Substitutions in a minibinder against a GFA family protein

A phenylalanine stands out from a loop near the C-terminus of the target, a GFA family protein from Pseudomonadota, beside the strands that form much of the binding site. The binder is an 82-residue, three-helix miniprotein. All structures and binding effects here are inferred by computation, and none is measured.

Target, possibly one domain of the protein: MAAIEKWKGRCACGAVHYESTEKPSLSFHCQCRQCQRATGNGHASLFVVSKNSTTVIGEMAFYDQKADSGNTVSRGFCPNCGSPMINRATAYPDHLVVNTATLDDPSIFGPSNVLFTESSQPWDHIDLKLK

Starting binder: GNKHYSEAEMEVILEQMADIVVAILNMMEPGVTDAQMERAAAQMFPQLMEHRGLDGASEEDRRRYRRRLIELVLEKWRELRQ

This is the structural model for those sequences.
Amino acid sequence: MAAIEKWKGRCACGAVHYESTEKPSLSFHCQCRQCQRATGNGHASLFVVSKNSTTVIGEMAFYDQKADSGNTVSRGFCPNCGSPMINRATAYPDHLVVNTATLDDPSIFGPSNVLFTESSQPWDHIDLKLK
Amino acid sequence: GNKHYSEAEMEVILEQMADIVVAILNMMEPGVTDAQMERAAAQMFPQLMEHRGLDGASEEDRRRYRRRLIELVLEKWRELRQ
């Protein structure tokens, strides 16, 4: 059966990797300023998977940021090479938000949405995959 | 998919979708306006439906569910900001 796609990836050095057995519930690009700063790019490219369907191997480090509400947003990265990888939040505890650039085969990424386009940089052009 | 749910079940599903939208957008851009939330919810709606096997829903049902999702998202977003 071809129902399960290969949603697995790694950091640049290979010390941390992951595998998800379910296809993502969401995928998108985001051009907001926070995504620009967090990735060092003009946008983030992200997909969302269930935590219960995803195995992380190796030791990922997290930078935690507490909101006034008491919720925490955590940005995960490889402590050996610095690759940003997986994000999580206490407000959304059953899911992981993954940077697509970490995929072993990034060509399986094909989102139809770009969020926060009003914050786009003039040097960053995104061509959406046409159906 | 073309799954069928009761109206009560659909309300629960739409509530779960709204929680997802709010959580993701709050994680990415904490200062999201109501207009930005509405636009993002509408953009995410087709994928949320497809993930639940609802991509075969009628056009009338899609319009009803999309409108309800946006209502729920704005309600939850306003509560979060209080």
């Amino acid at each position: 059966m071809a129902a399960i796609e290969k949603w697995k990836g790694r950091c640049a050095c290979g010390a941390v990797h992951y595998e998800s057995t379910e296809k993502p519930s969401l995928s998108f690009h985001c051009q907001c300023r926070q995504c620009q700063r967090a990735t060092g790019n003009g946008h983030a490219s992200l997909f969302v998977v269930s935590k219960n369907s995803t195995t992380v191997i190796g030791e990922m480090a997290f930078y935690d940021q507490k909101a006034d509400s008491g919720n925490t947003v955590s940005r995960g990265f490889c402590p050996n090479c610095g690759s940003p990888m997986i994000n999580r939040a206490t407000a959304y505890p059953d899911h992981l938000v993954v940077n697509t650039a970490t995929l072993d085969d990034p060509s399986i990424f094909g989102p139809s949405n770009v969020l926060f386009t009003e914050s786009s940089q003039p040097w960053d052009h995104i061509d959406l995959k046409l159906k | 998919g073309n799954k069928h749910y009761s109206e009560a079940e659909m309300e629960v599903i739409l509530e779960q979708m709204a929680d997802i939208v709010v959580a993701i957008l709050n994680m990415m851009e904490p200062g999201v306006t109501d207009a930005q939330m509405e636009r993002a919810a509408a953009q995410m709606f087709p994928q949320l439906m497809e993930h639940r096997g609802l991509d075969g829903a009628s056009e009338e049902d899609r319009r009803r569910y999309r409108r309800r999702l946006i209502e729920l998202v704005l309600e939850k977003w306003r509560e979060l900001r209080q």

That phenylalanine is target F116, initially contacted by binder L25, E29, V32 and Q36. Binder helix 1 lies across target F28 and Y92, while helix 2 runs past target L26, L115 and E118. Every substitution is in the binder, and each mutant is built on and compared with the best design so far, the incumbent.

M27V with Q47W gives a large predicted loss. M27, in helix 1, had rested against target V73, R88, A89 and V97, while Q47, in helix 2, had hydrogen-bonded to the backbone of target S27. Valine may be too short and tryptophan too bulky, but the mutant has no reliably modelled placement to test either idea.

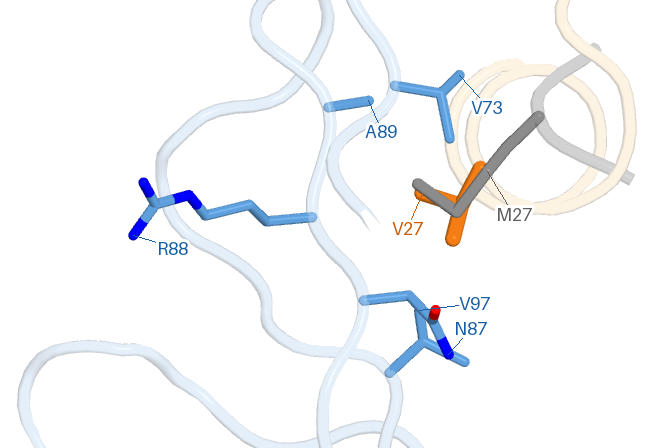
M27V near target V73, N87, R88, A89 and V97, with the old side chain gray, the new one orange and target residues blue. Here and below, any dashes link polar atoms that lie close in one sampled model; the text follows the consensus of the predictions, so the two can differ.

E50L has no clear predicted effect. The helix 2 glutamate only grazes target K23, and leucine finds no lasting partner, so the position seems peripheral. The starting design remains the incumbent.

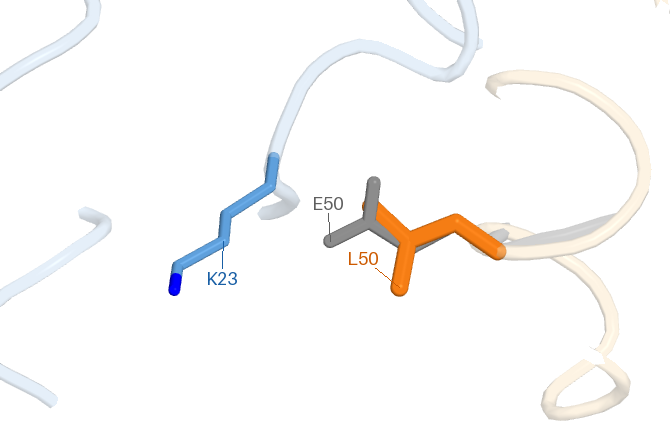
E50L beside target K23.

E15D performs on a par with the incumbent in silico and is not kept. Neither acid engages the target from this part of helix 1. Elsewhere, binder M27 loses target V73 and binder M28 loses target C35, at no evident cost.

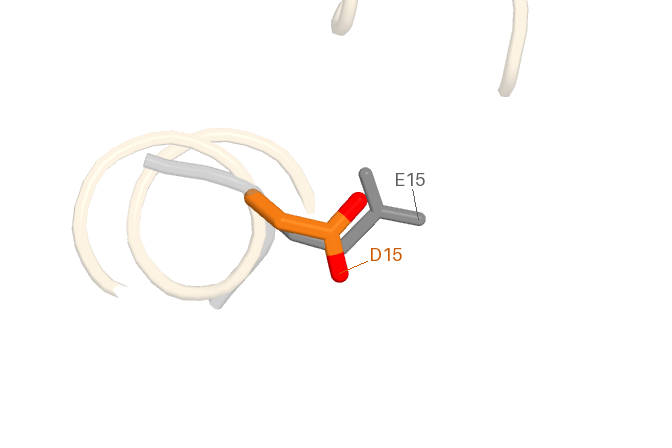
E15D, with no target residue near enough to draw.

R39Q, A40S and Q47N together are predicted to impair binding. Along helix 2, Q39 gives up arginine's salt bridge to target E118, and S40 stays as marginal as alanine. N47 keeps target L26 but hydrogen-bonds to target S112 instead of the S27 backbone. The lost charge pair is a plausible cause, though the shorter amide may contribute.

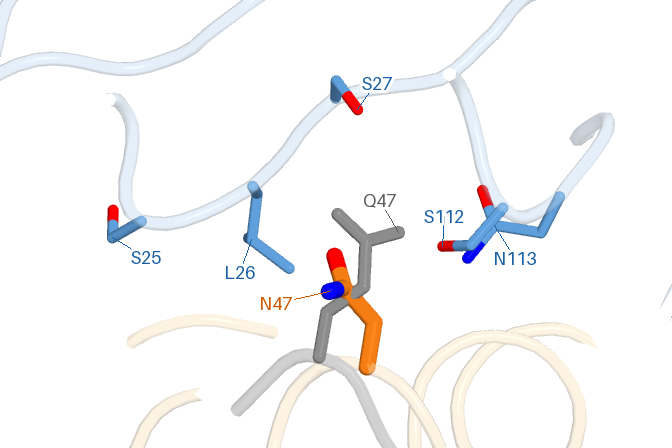
Q47N among target S25, L26, S27, S112 and N113.

The mutant carrying A23M, I24G and L48P is expected to be a much weaker binder. M23 reaches beyond target Y92 to V48, H95 and V97, but G24 surrenders isoleucine's packing on target F28 and Y92, P48 leaves target L26, and the binder shifts. Glycine and proline also tend to destabilize helices, which could compound the loss of nonpolar surface.

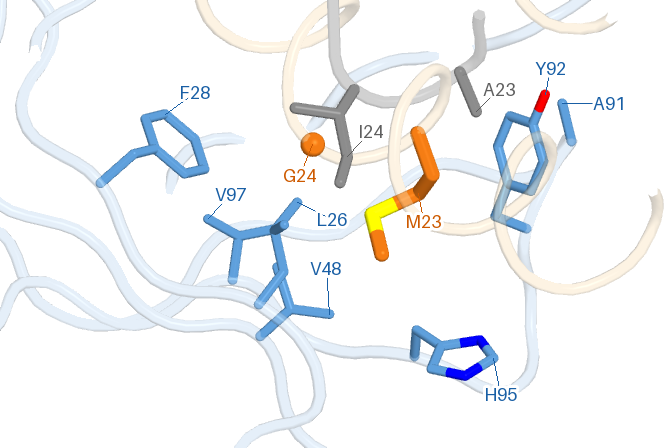
A23M and I24G with target L26, F28, V48, A91, Y92, H95 and V97.

For Q36F, the predicted effect is strongly negative. The helix 2 glutamine had lain against target F116 and hydrogen-bonded to target E118. Phenylalanine keeps only the former contact, and binder L25 loses its own contact with F116. A rigid ring probably crowds this corner while offering the nearby acid no polar partner.

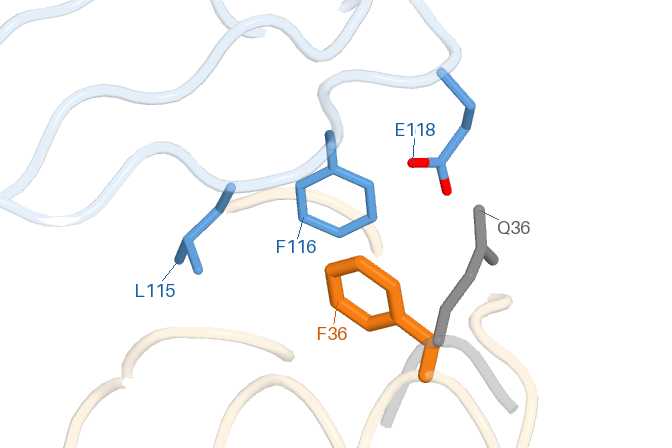
Q36F next to target L115, F116 and E118.

N26Q with R52Y leaves predicted binding about level, and neither is retained. Q26, in helix 1, just brushes target S69 where asparagine had no stable contact, and position 52 stays clear of the target. The backbone hydrogen bond from binder M27 to target Q34 disappears, apparently harmlessly.

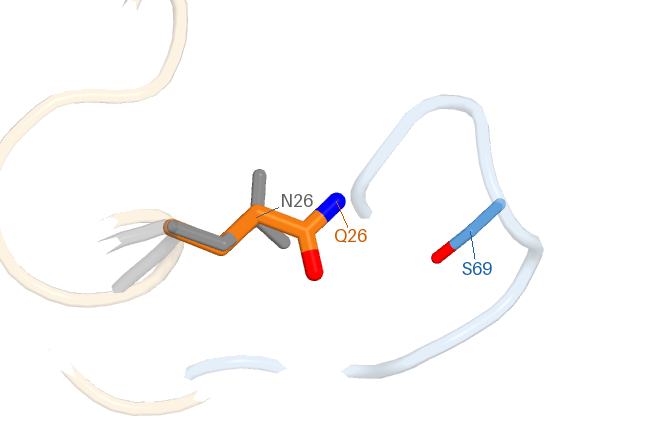
N26Q near target S69.

The combination of L25Y, V32R and Q43M underperforms badly in silico. Y25 adds target L115 to its F116 contact, and R32, in the loop after helix 1, gains a salt bridge to target E118. However, M43 loses the helix 2 glutamine's hydrogen bonds to target N113 and V114, and binder Q36 comes off F116. Lost polar anchoring or crowding around F116 could outweigh the additions.

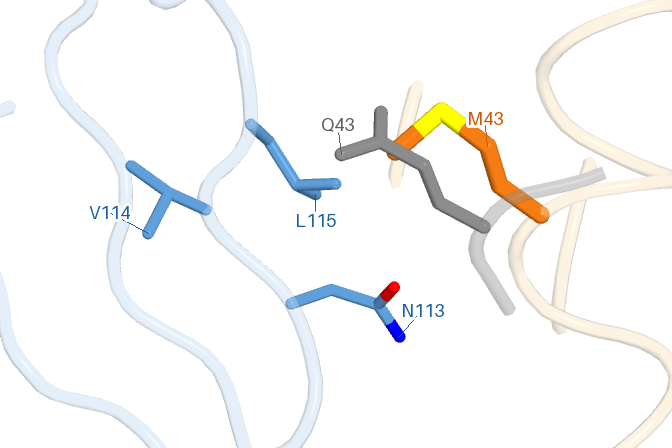
Q43M against target N113, V114 and L115.

A large predicted loss follows from Q36M with M44D. M36 holds neither target F116 nor E118. In helix 2, M44 had covered target L26 and F28, whereas D44 meets target L115 and the F116 backbone in a shifted complex. A carboxylate is costly to bury on a nonpolar patch, which may explain the movement.

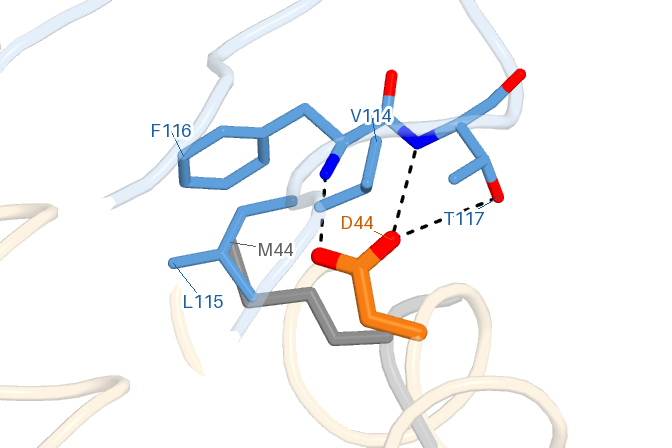
M44D with target V114, L115, F116 and T117, the old binder overlaid on the new pose.

Q36P with M44R is predicted to impair binding severely. No trustworthy arrangement emerges, so the new contacts are unknown. Proline cannot reproduce glutamine's hydrogen bond to target E118, and arginine again brings charge to the position facing target L26 and F28. Either could be responsible.

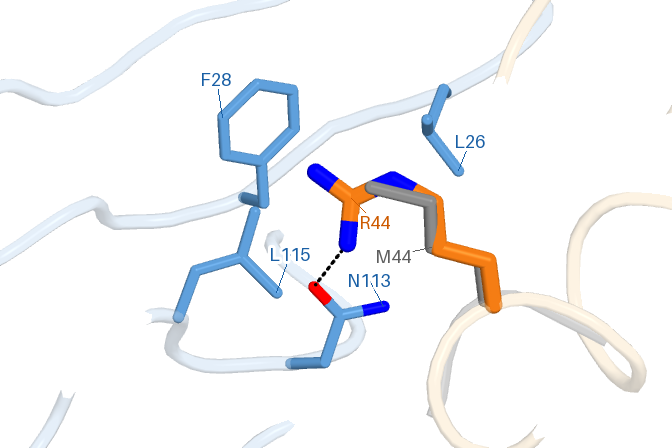
M44R with target L26, F28, N113 and L115.

E29N, H51F and D61K yield neither a predicted gain nor a loss, and the incumbent stands. In the loop, N29 keeps glutamate's contacts with target C32 and F116. F51, in helix 2, extends histidine's contact with target S25 to K23 and P24, while position 61 in helix 3 remains away from the interface. The wider coverage brings no evident net benefit.

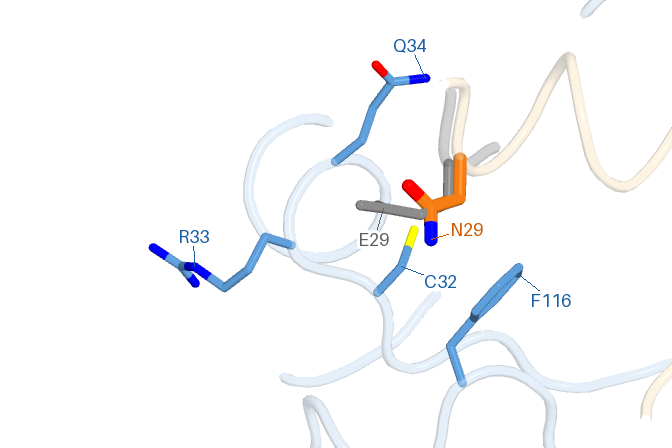
E29N beside target C32, R33, Q34 and F116.

L25V with R39Q underperforms in silico. The smaller V25 still touches target F116, but Q39 has no replacement for the salt bridge to target E118. Both mutants containing R39Q fall behind, which points to the charge pair, although that substitution is never tested alone.

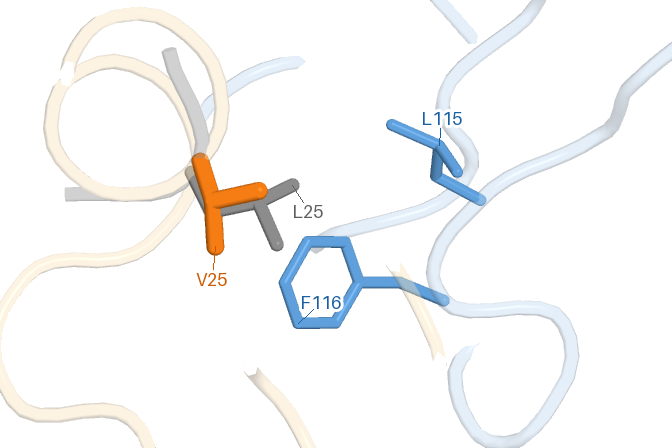
L25V near target L115 and F116.

E29K is predicted to improve binding and becomes the incumbent. Lysine lies against target C32 and F116, as glutamate did. Around it, binder M28 gains target F116 and the backbone of binder G31 hydrogen-bonds to target D68, while a few other contacts lapse. Since asparagine brought no gain in its mutant, positive charge or a long aliphatic stem may help, but no new salt bridge explains the result.

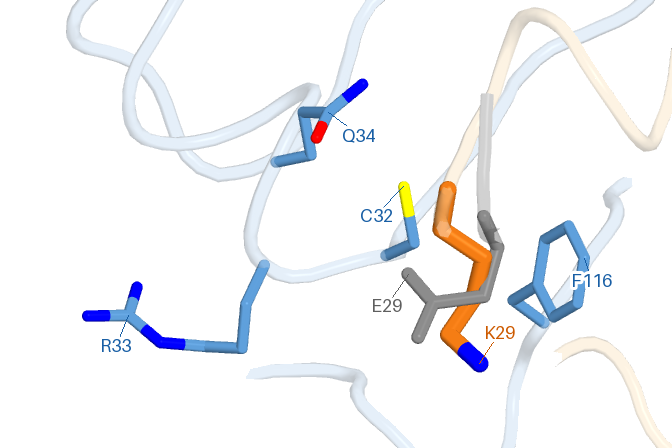
E29K beside target C32, R33, Q34 and F116.

For N26L, H51Y and R81Q, the predicted effect is positive, and all are carried forward. Binder L26 settles on target A89 and Y92, where asparagine had only skimmed nearby residues. Y51 spans target K23, P24 and S25, and Q81 in helix 3 hardly reaches target S69. Binder D19 and V22 also gain Y92 as I20 and I24 lose it. Leucine's nonpolar packing is the likeliest contributor, given that F51 made the same contacts as Y51 without a gain, but it is not isolated.

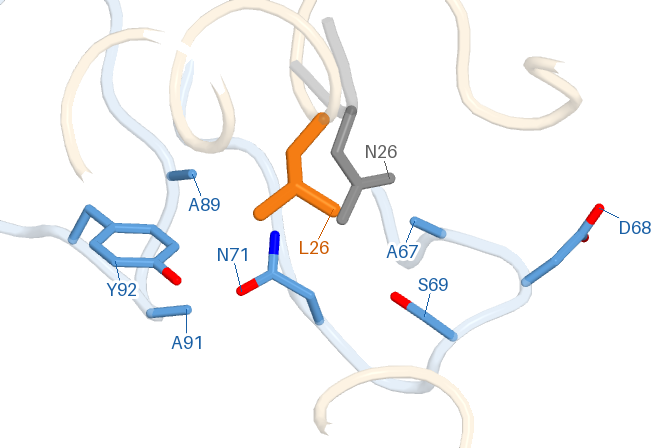
N26L among target A67, D68, S69, N71, A89, A91 and Y92.

The mutant with D19I, M28I and Q36N is expected to bind about as well as the incumbent and is set aside. I19 keeps target Y92, while the shorter I28 keeps target C30 and C35 but loses L46. N36 trades the hydrogen bond to target E118 for contact with F116. That bond thus appears dispensable here, suggesting that size or shape mattered in Q36F.

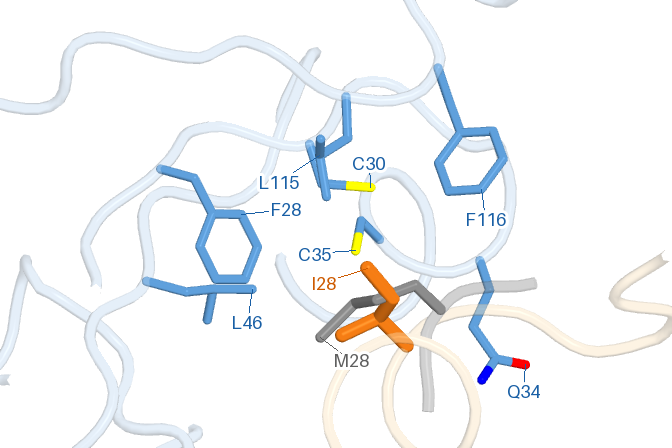
M28I with target F28, C30, Q34, C35, L46, L115 and F116.

I13V with Y51F makes little predicted difference, so neither is adopted. Position 13 in helix 1 is off the interface, and F51 covers target K23, P24 and S25 just as tyrosine does. The hydroxyl seems unnecessary.

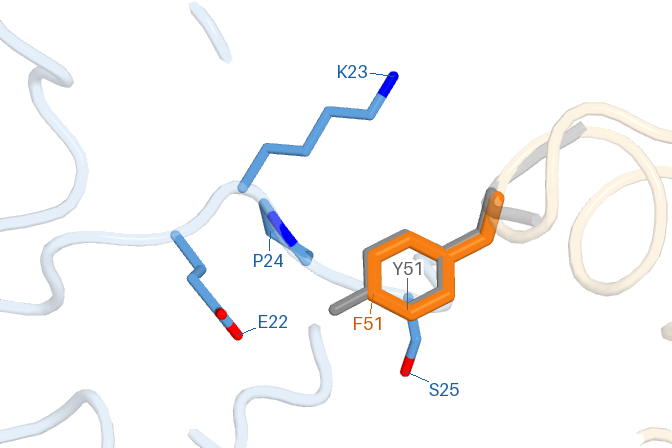
Y51F along target E22, K23, P24 and S25.

V22A with I24V outperforms the incumbent in silico and replaces it. A22 still touches target Y92, and V24 keeps target F28 while releasing V48. Binder I20 gains target L26, binder A23 gains target H95, and binder L26 gains target V73. Slightly smaller side chains may let helix 1 seat better, with valine preserving packing that glycine could not, though the two substitutions cannot be separated.

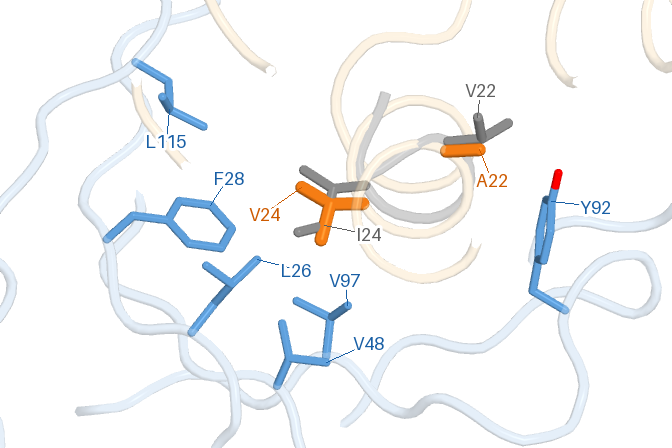
I24V and V22A with target L26, F28, V48, Y92, V97 and L115.

The best design overall carries V22A, I24V, N26L, E29K, H51Y and R81Q. It has a confidently modelled interface and is expected to be a much stronger binder than the starting design.

Final binder: GNKHYSEAEMEVILEQMADIVAAVLLMMKPGVTDAQMERAAAQMFPQLMEYRGLDGASEEDRRRYRRRLIELVLEKWRELQQ

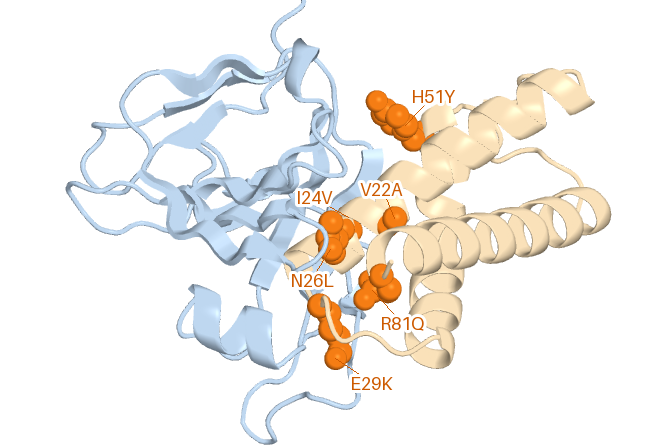
The final complex, with the target pale blue, the binder pale orange and side chains that differ from the start as orange spheres.

The predictions favor a nonpolar helix 1 face, with compact side chains at binder positions 22 and 24 against target Y92 and F28, and leucine at 26 against target V73 and Y92. Binder M27 reaches target N87 to A89 and V97, and M28 covers target C35 and L46, though isoleucine appears tolerated at 28. Around target F116, they favor binder L25, K29 and V32, with glutamine or asparagine at 36.

On helix 2, the preferred pattern is binder R39 paired with target E118, Q43 and Q47 hydrogen-bonding to the target backbone, M44 and L48 covering target L26, and an aromatic ring at 51. The clearest thing to avoid is phenylalanine at 36. Evidence from combined substitutions also argues against charge at 44, removing the charge at 39, replacing Q43 with a nonpolar residue, and placing glycine or proline in the contacting helices.